Fitting an antibody Fv to a carboxymuconolactone decarboxylase family protein

How does an antibody grip a largely helical surface where positive and negative charges lie among polar and oily groups? Covering a charge strips away its water, a cost that new interactions must repay. This is the problem posed by a carboxymuconolactone decarboxylase family protein from Hyphomicrobiales. All structures and binding outcomes here are computed predictions, not measured results.

Target: MAIDLDRIPSTYLQDYHPEVGDSFKAMRQAIATGPLDYETCEYIVIASFAQAGFEEPLKIHVTRMLNRGTPIANVKHAVEVTLGATTPLFAVVRALRWIDEAVAENAKA

Starting Fv: VH: EVKLEESGGGLVQPGGSMKLSCAASGFKFELFILDWVRQSPEKGLEWVAEIEDDYYGYATNYAESVKGRFTISRDDSRSVVYLQMNNLKPEDTGIYYCTGRALYYWGQGTTLTVSS VL: DIVLTQSPASLAVSLGQRATISCRASESVKSGSINKLNWFQQKAGQPPKFLIYAASELASGVPARFSGSGSGTDFSLIIHPVEEDDTAVYFCQQNKSDHPTFGGGTKLEIK

Structure prediction before any mutation:
């Protein structure tokens, strides 16, 4: 079975090494059973990706939030909240630009 | 261009079974929530079932009126969502729409008629 | 389930005027800061078309003459100015709960 090289990272891993990929997804599902709602969890995750400079996973999660009807302003604000704490100005702005790119890519689809 | 194309509708007797399919293209199917929504003159628009993306374990939800009788599933490699309908009742009659991106994209619908 | 009650059931509005369609929810559809209330347009023989999400956010390609307002349980769809192409049935829909529900619809006619 050929591996689709355009798959998102978690699905790529699931195709390549199912036991590892399935375990990762099961862990994510278990985390989601906690008391925070979906949007709150995703705001925290997106802010973490912005701080780390992880473009691809940030855009994937932003796309999912937009597809669930989360306003763009809320997605951007989740990144902005970390400015002045642990996320420097350039990392915040870089992530805001990545969000704009994800919006543009999603509108083209 | 986003396209959703339902198939599998038709006439079936009460107590029967039917499986609807929806072929999708023009978007990253694996990132989307998929739903089935039905419409009838008697009940209007009625959400039927939802399946989340793989990242959230393909979690499913069902309208109470179909719970235990209907099963939604998806095959991300083929970009298809399914609705398996068992123990069909006359009140299940209607146009069934496949939807994507949390009801943002809609197909043209396929008609199910449950009648003796 | 959250019941959505639309009013009026039908509405006739002169070309160029304002149409206002109301939707009342049996309980709040607000989740955090987001009102999980959408609006759809359905023309005869067509599937519903997405107009507004999160109470007031216009979907891509929707003209600015459409707008939404409200919070919690009380929402409005406003069309101003009304054009002939706006003849349709309009539905509100909530996705706050795990069981999305639709309003009964409001038929808009241009006189």

Numbering runs sequentially along each chain, not by an antibody scheme. Antibody residues are marked heavy or light, and unmarked residues are the target's. Each mutant is compared with its parent, the best design so far.

1. Problem: What does heavy D53E, in CDR-H2, do? Solution: It ranks better and becomes the parent. The starting Fv cannot be placed reliably on the target, whereas heavy E53 lies against R64 and forms a salt bridge with it. The extra methylene probably helps the acid fit alongside the arginine.

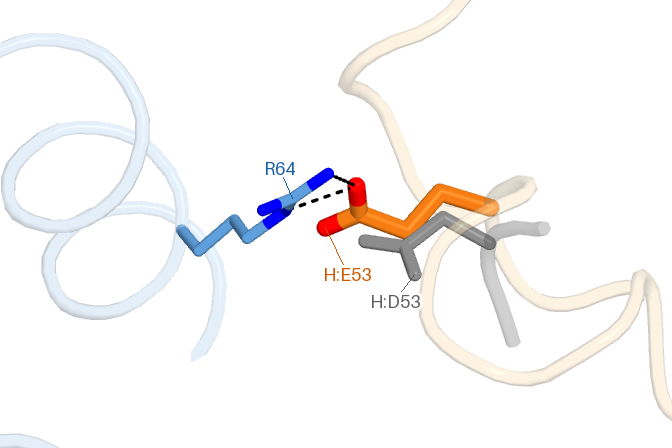
Heavy D53E beside R64, with the old side chain gray, the new one orange and target residues blue. In every panel, a dashed line is a polar contact in that particular model; the discussion ignores those that don't recur across predictions.

2. Problem: How do heavy D54S and Y56H fare together in CDR-H2? Solution: The calculation strongly disfavors them, and the parent stays. Heavy D54 forms a salt bridge with K25, while heavy Y56 rests against Y38 and R68. The mutant has no dependable placement, perhaps from losing the charge, the larger ring or both.

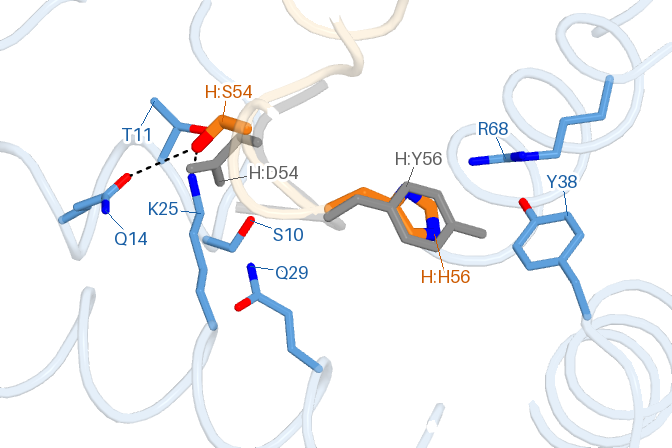
Heavy D54S and Y56H, with target residues including K25, Y38 and R68.

3. Problem: What if heavy Y56D and R101G join light I34K and E57W? Solution: The mutant ranks far worse and is dropped. In the parent, heavy Y56 meets Y38 and R68, and heavy R101, in CDR-H3, hydrogen-bonds to N67 and the N106 backbone. Light I34 and E57 both touch P71. The mutant's binding mode is uncertain, and no single mutation can be blamed.

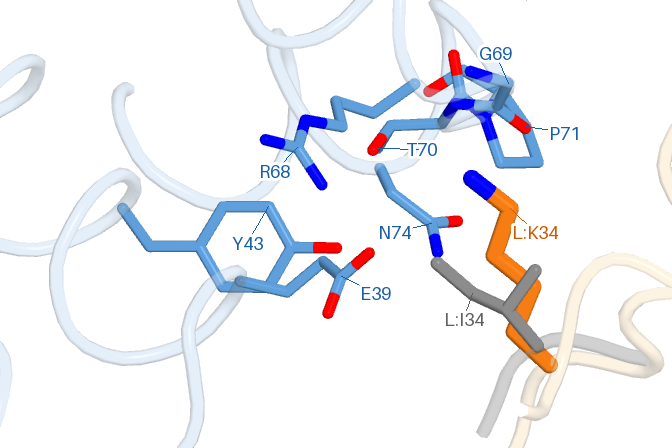
Light I34K laid onto the parent's pose, near E39, T70 and P71.

4. Problem: What follows from adding a hydroxyl with heavy F32Y, in CDR-H1? Solution: A weaker binder is expected, so the parent remains. Heavy F32 sits against N67, but the tyrosine mutant cannot be positioned with confidence. The hydroxyl may lack room or a partner.

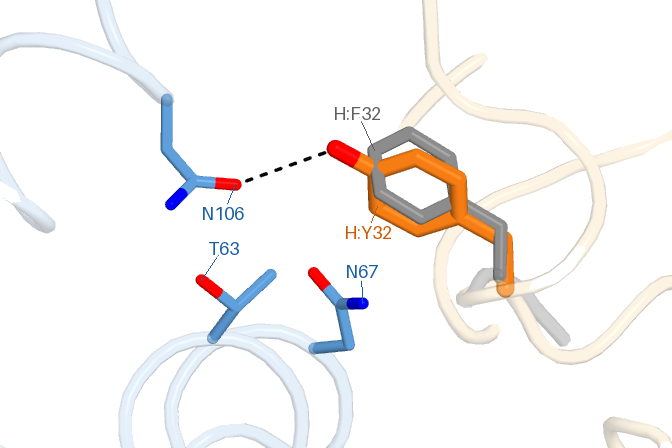
Heavy F32Y with T63, N67 and N106.

5. Problem: How does light S31F, in CDR-L1, compare? Solution: It comes out behind in the prediction and is set aside. Light S31 has no consistent target contact, yet replacing it leaves the complex ill-defined. The contacts do not explain why.

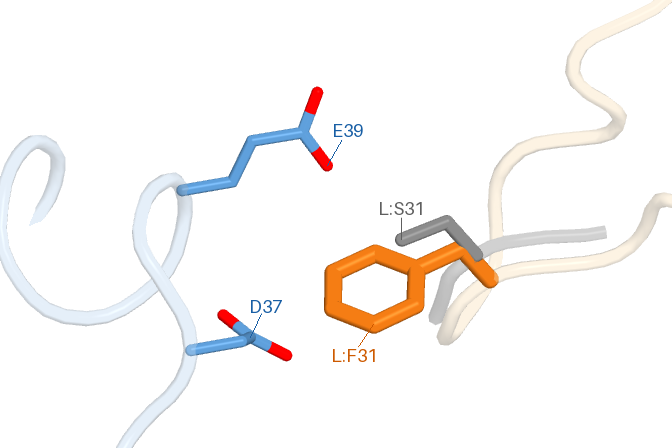
Light S31F near D37 and E39.

6. Problem: What about heavy D54Q, Y55F and Y56R with light I34R? Solution: They are heavily disfavored by the calculation and discarded. The mutations remove the acid facing K25, the tyrosine hydroxyl at a position that hydrogen-bonds to R28, the ring against R68 and the oily group by P71. No clear docking emerges. An added arginine facing a basic patch may contribute, though nothing isolates it.

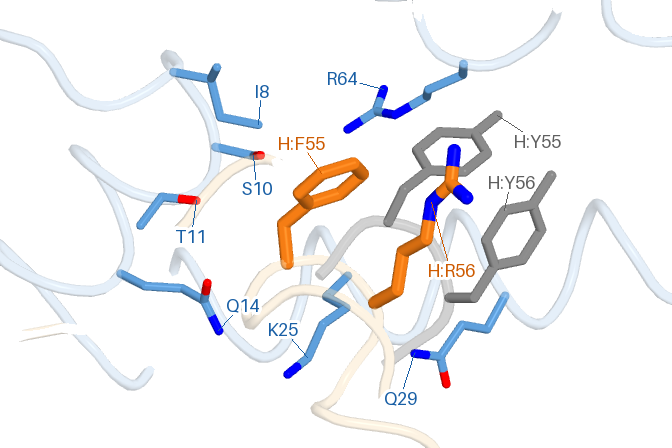
Heavy Y55F and Y56R laid onto the parent's pose, with K25, Q29 and R64.

7. Problem: What is the effect of light A54V, in CDR-L2? Solution: The mutant ranks far worse, leaving the parent in place. Light A54 nestles against P71, and with valine the model finds no convincing arrangement. A branched side chain may be too bulky here.

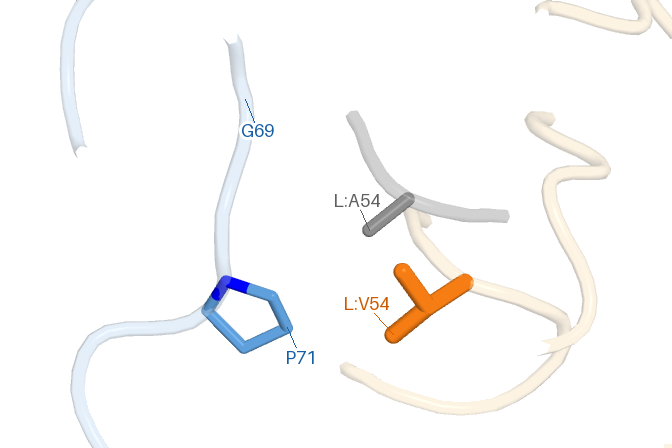
Light A54V beside G69 and P71.

8. Problem: Does swapping one base for another matter in light K36R, in CDR-L1? Solution: The calculation favors it, and it is carried forward. Arginine keeps lysine's salt bridge with E39 and adds a hydrogen bond to the R68 backbone, plausibly because its broad guanidinium can serve both partners. Elsewhere, heavy E30 gains a hydrogen bond to T11, and heavy Y56 one to Y38.

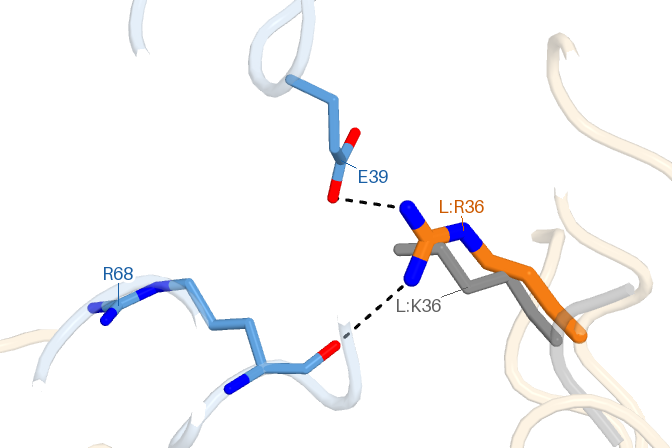
Light K36R with E39 and R68.

9. Problem: What happens when heavy E53D restores the starting residue? Solution: The mutant ranks worse, so glutamate stays. Heavy E53 lies along R64 and pairs with both R64 and R68, while aspartate keeps only the R64 salt bridge. The new hydrogen bonds to T11 and Y38 also disappear. A poorer fit against R64 may be responsible.

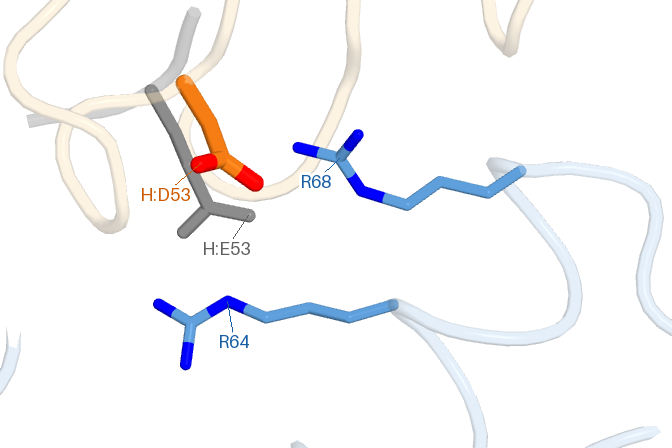
Heavy E53D with R64 and R68.

10. Problem: How do heavy E52D, in CDR-H2, and light I34Y, in CDR-L1, combine? Solution: They come out ahead in the prediction, and both enter the parent. The shorter acid keeps its salt bridge with R68. Light Y34 still touches E39 and P71, trades T70 for G69, and adds a hydrogen bond to E39. Light S33 also gains one to N74. Tyrosine suits such a mixed polar and oily patch, but the mutations' separate shares are unknown.

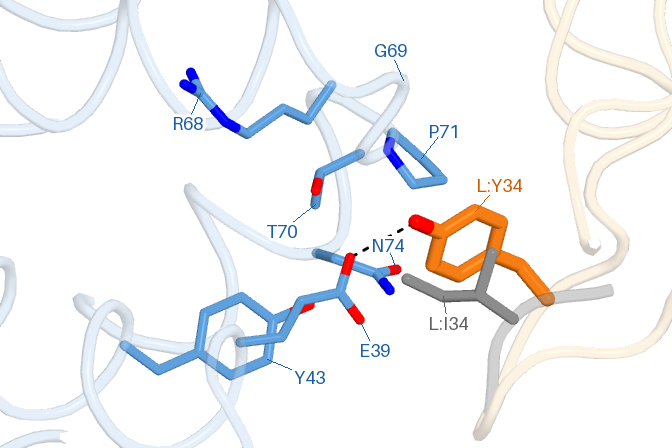
Light I34Y with E39, G69, T70 and P71.

11. Problem: What does reversing a charge with heavy E30K, in CDR-H1, do? Solution: It is expected to be a weaker binder and is not kept. Heavy E30 forms a salt bridge with R7 and hydrogen-bonds to T11 and the I8 backbone. Lysine holds no lasting contact, probably because it cannot accept those bonds and is repelled by R7.

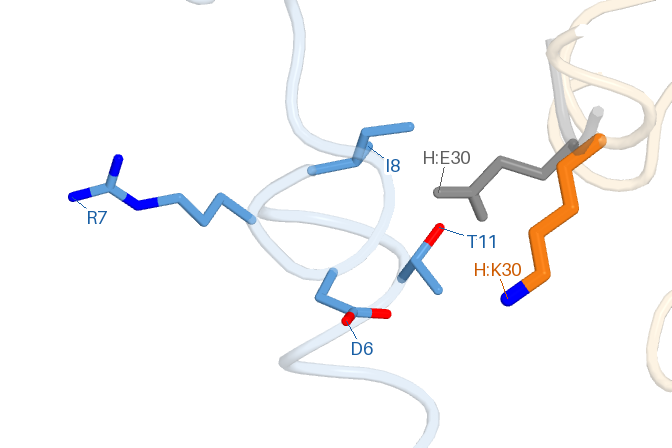
Heavy E30K near R7, I8 and T11.

12. Problem: And heavy E30D together with neighboring heavy L31Y? Solution: This pair falls far behind in the prediction, so the parent stands. Aspartate keeps the R7 salt bridge but loses I8 and T11. Heavy Y31 touches I8 and T63 as leucine does, but the backbone hydrogen bond to N67 goes. Retaining the charge does not seem sufficient, though either mutation could be the cause.

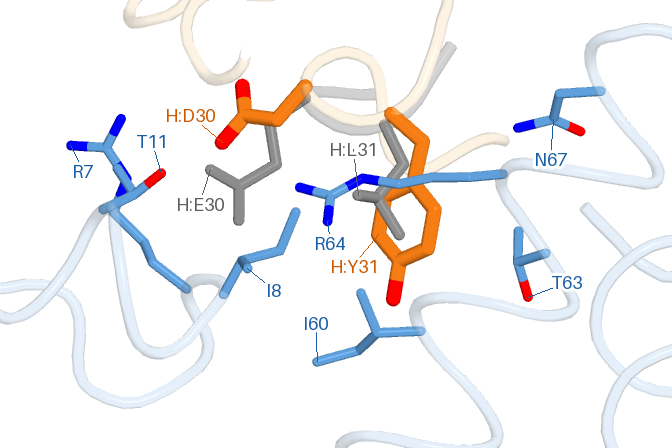
Heavy E30D and L31Y, with R7, I8, T11, T63 and N67.

13. Problem: How does heavy E53D fare in the present parent? Solution: It again ranks worse and is rejected. This time aspartate keeps the salt bridges to both R64 and R68, but the snug contact with R64 is lost, as is the hydrogen bond from heavy Y56 to Y38. Glutamate's advantage therefore appears to involve fit beyond charge pairing.

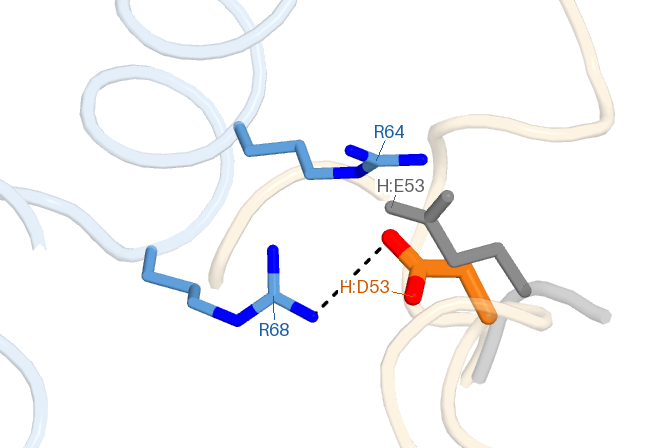
Heavy E53D alongside R64 and R68.

14. Problem: What comes of heavy E53L with light R36N? Solution: A much weaker binder is predicted, and the parent is retained. These neutral residues give up the salt bridges from heavy E53 to R64 and R68 and from light R36 to E39. The complex is no longer well defined, suggesting that at least one of these charged side chains matters greatly.

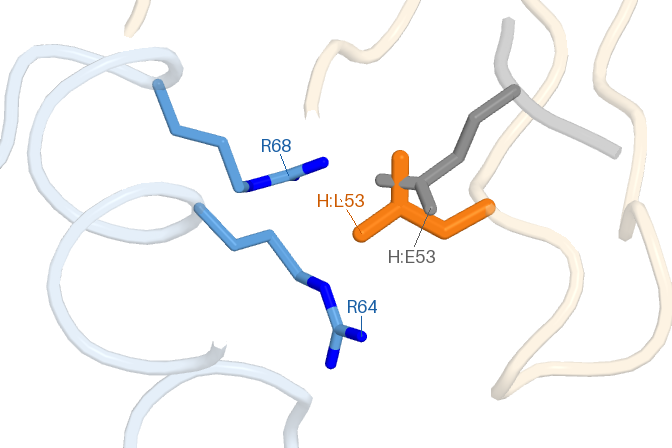
Heavy E53L with R64 and R68.

15. Problem: How does heavy G57F perform with light G32L, S33G and E57L? Solution: The mutant ranks better, and all its mutations are kept. Heavy F57, in CDR-H2, lies across K25, R28 and Q29, and light L32 meets E39, where neither glycine makes steady contact. Light G33 hydrogen-bonds to N74 through its backbone, and light L57 settles against P71, which glutamate only grazes. The pose shifts, with heavy E30 leaving I8 and T11 for L5. Added nonpolar contact plausibly helps, but no mutation can be credited alone.

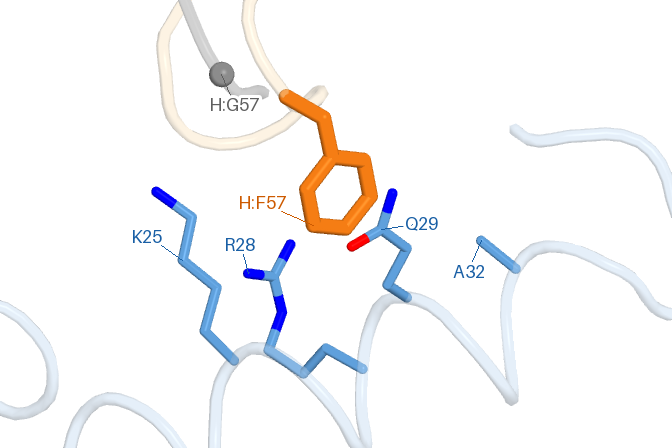
Heavy G57F with K25, R28, Q29 and A32.

This last mutant is the best overall, ranking far better than the start, with a confidently modelled interface. It carries heavy E52D, D53E and G57F, and light G32L, S33G, I34Y, K36R and E57L.

Final Fv: VH: EVKLEESGGGLVQPGGSMKLSCAASGFKFELFILDWVRQSPEKGLEWVAEIDEDYYFYATNYAESVKGRFTISRDDSRSVVYLQMNNLKPEDTGIYYCTGRALYYWGQGTTLTVSS VL: DIVLTQSPASLAVSLGQRATISCRASESVKSLGYNRLNWFQQKAGQPPKFLIYAASLLASGVPARFSGSGSGTDFSLIIHPVEEDDTAVYFCQQNKSDHPTFGGGTKLEIK

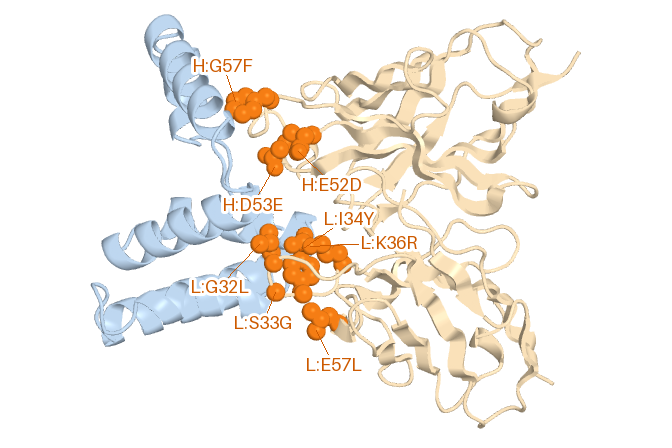
The final complex, with the target pale blue, the binder pale orange and side chains that differ from the start as orange spheres.

What does this target want? The predictions favor acids in CDR-H2 facing its basic residues: heavy D52 at R68, heavy D54 at K25 and, best supported, heavy E53 at R64. Beside them, the rings of heavy Y55, Y56 and F57 cover R28, R64, R68 and their neighbors. Heavy L31, F32 and R101 hold N67. On the light side, E39 is best served by arginine at light 36, with light Y34 supplying a hydrogen bond and light L32 nonpolar contact, while light Y34 and L57 meet P71.

The predictions disfavor shortening heavy E53, placing lysine at heavy 30, and enlarging heavy F32 to tyrosine, light S31 to phenylalanine or light A54 to valine. Replacing heavy D54 or Y56, or putting a base at light 34, also looks risky, although those mutations occur only in combination.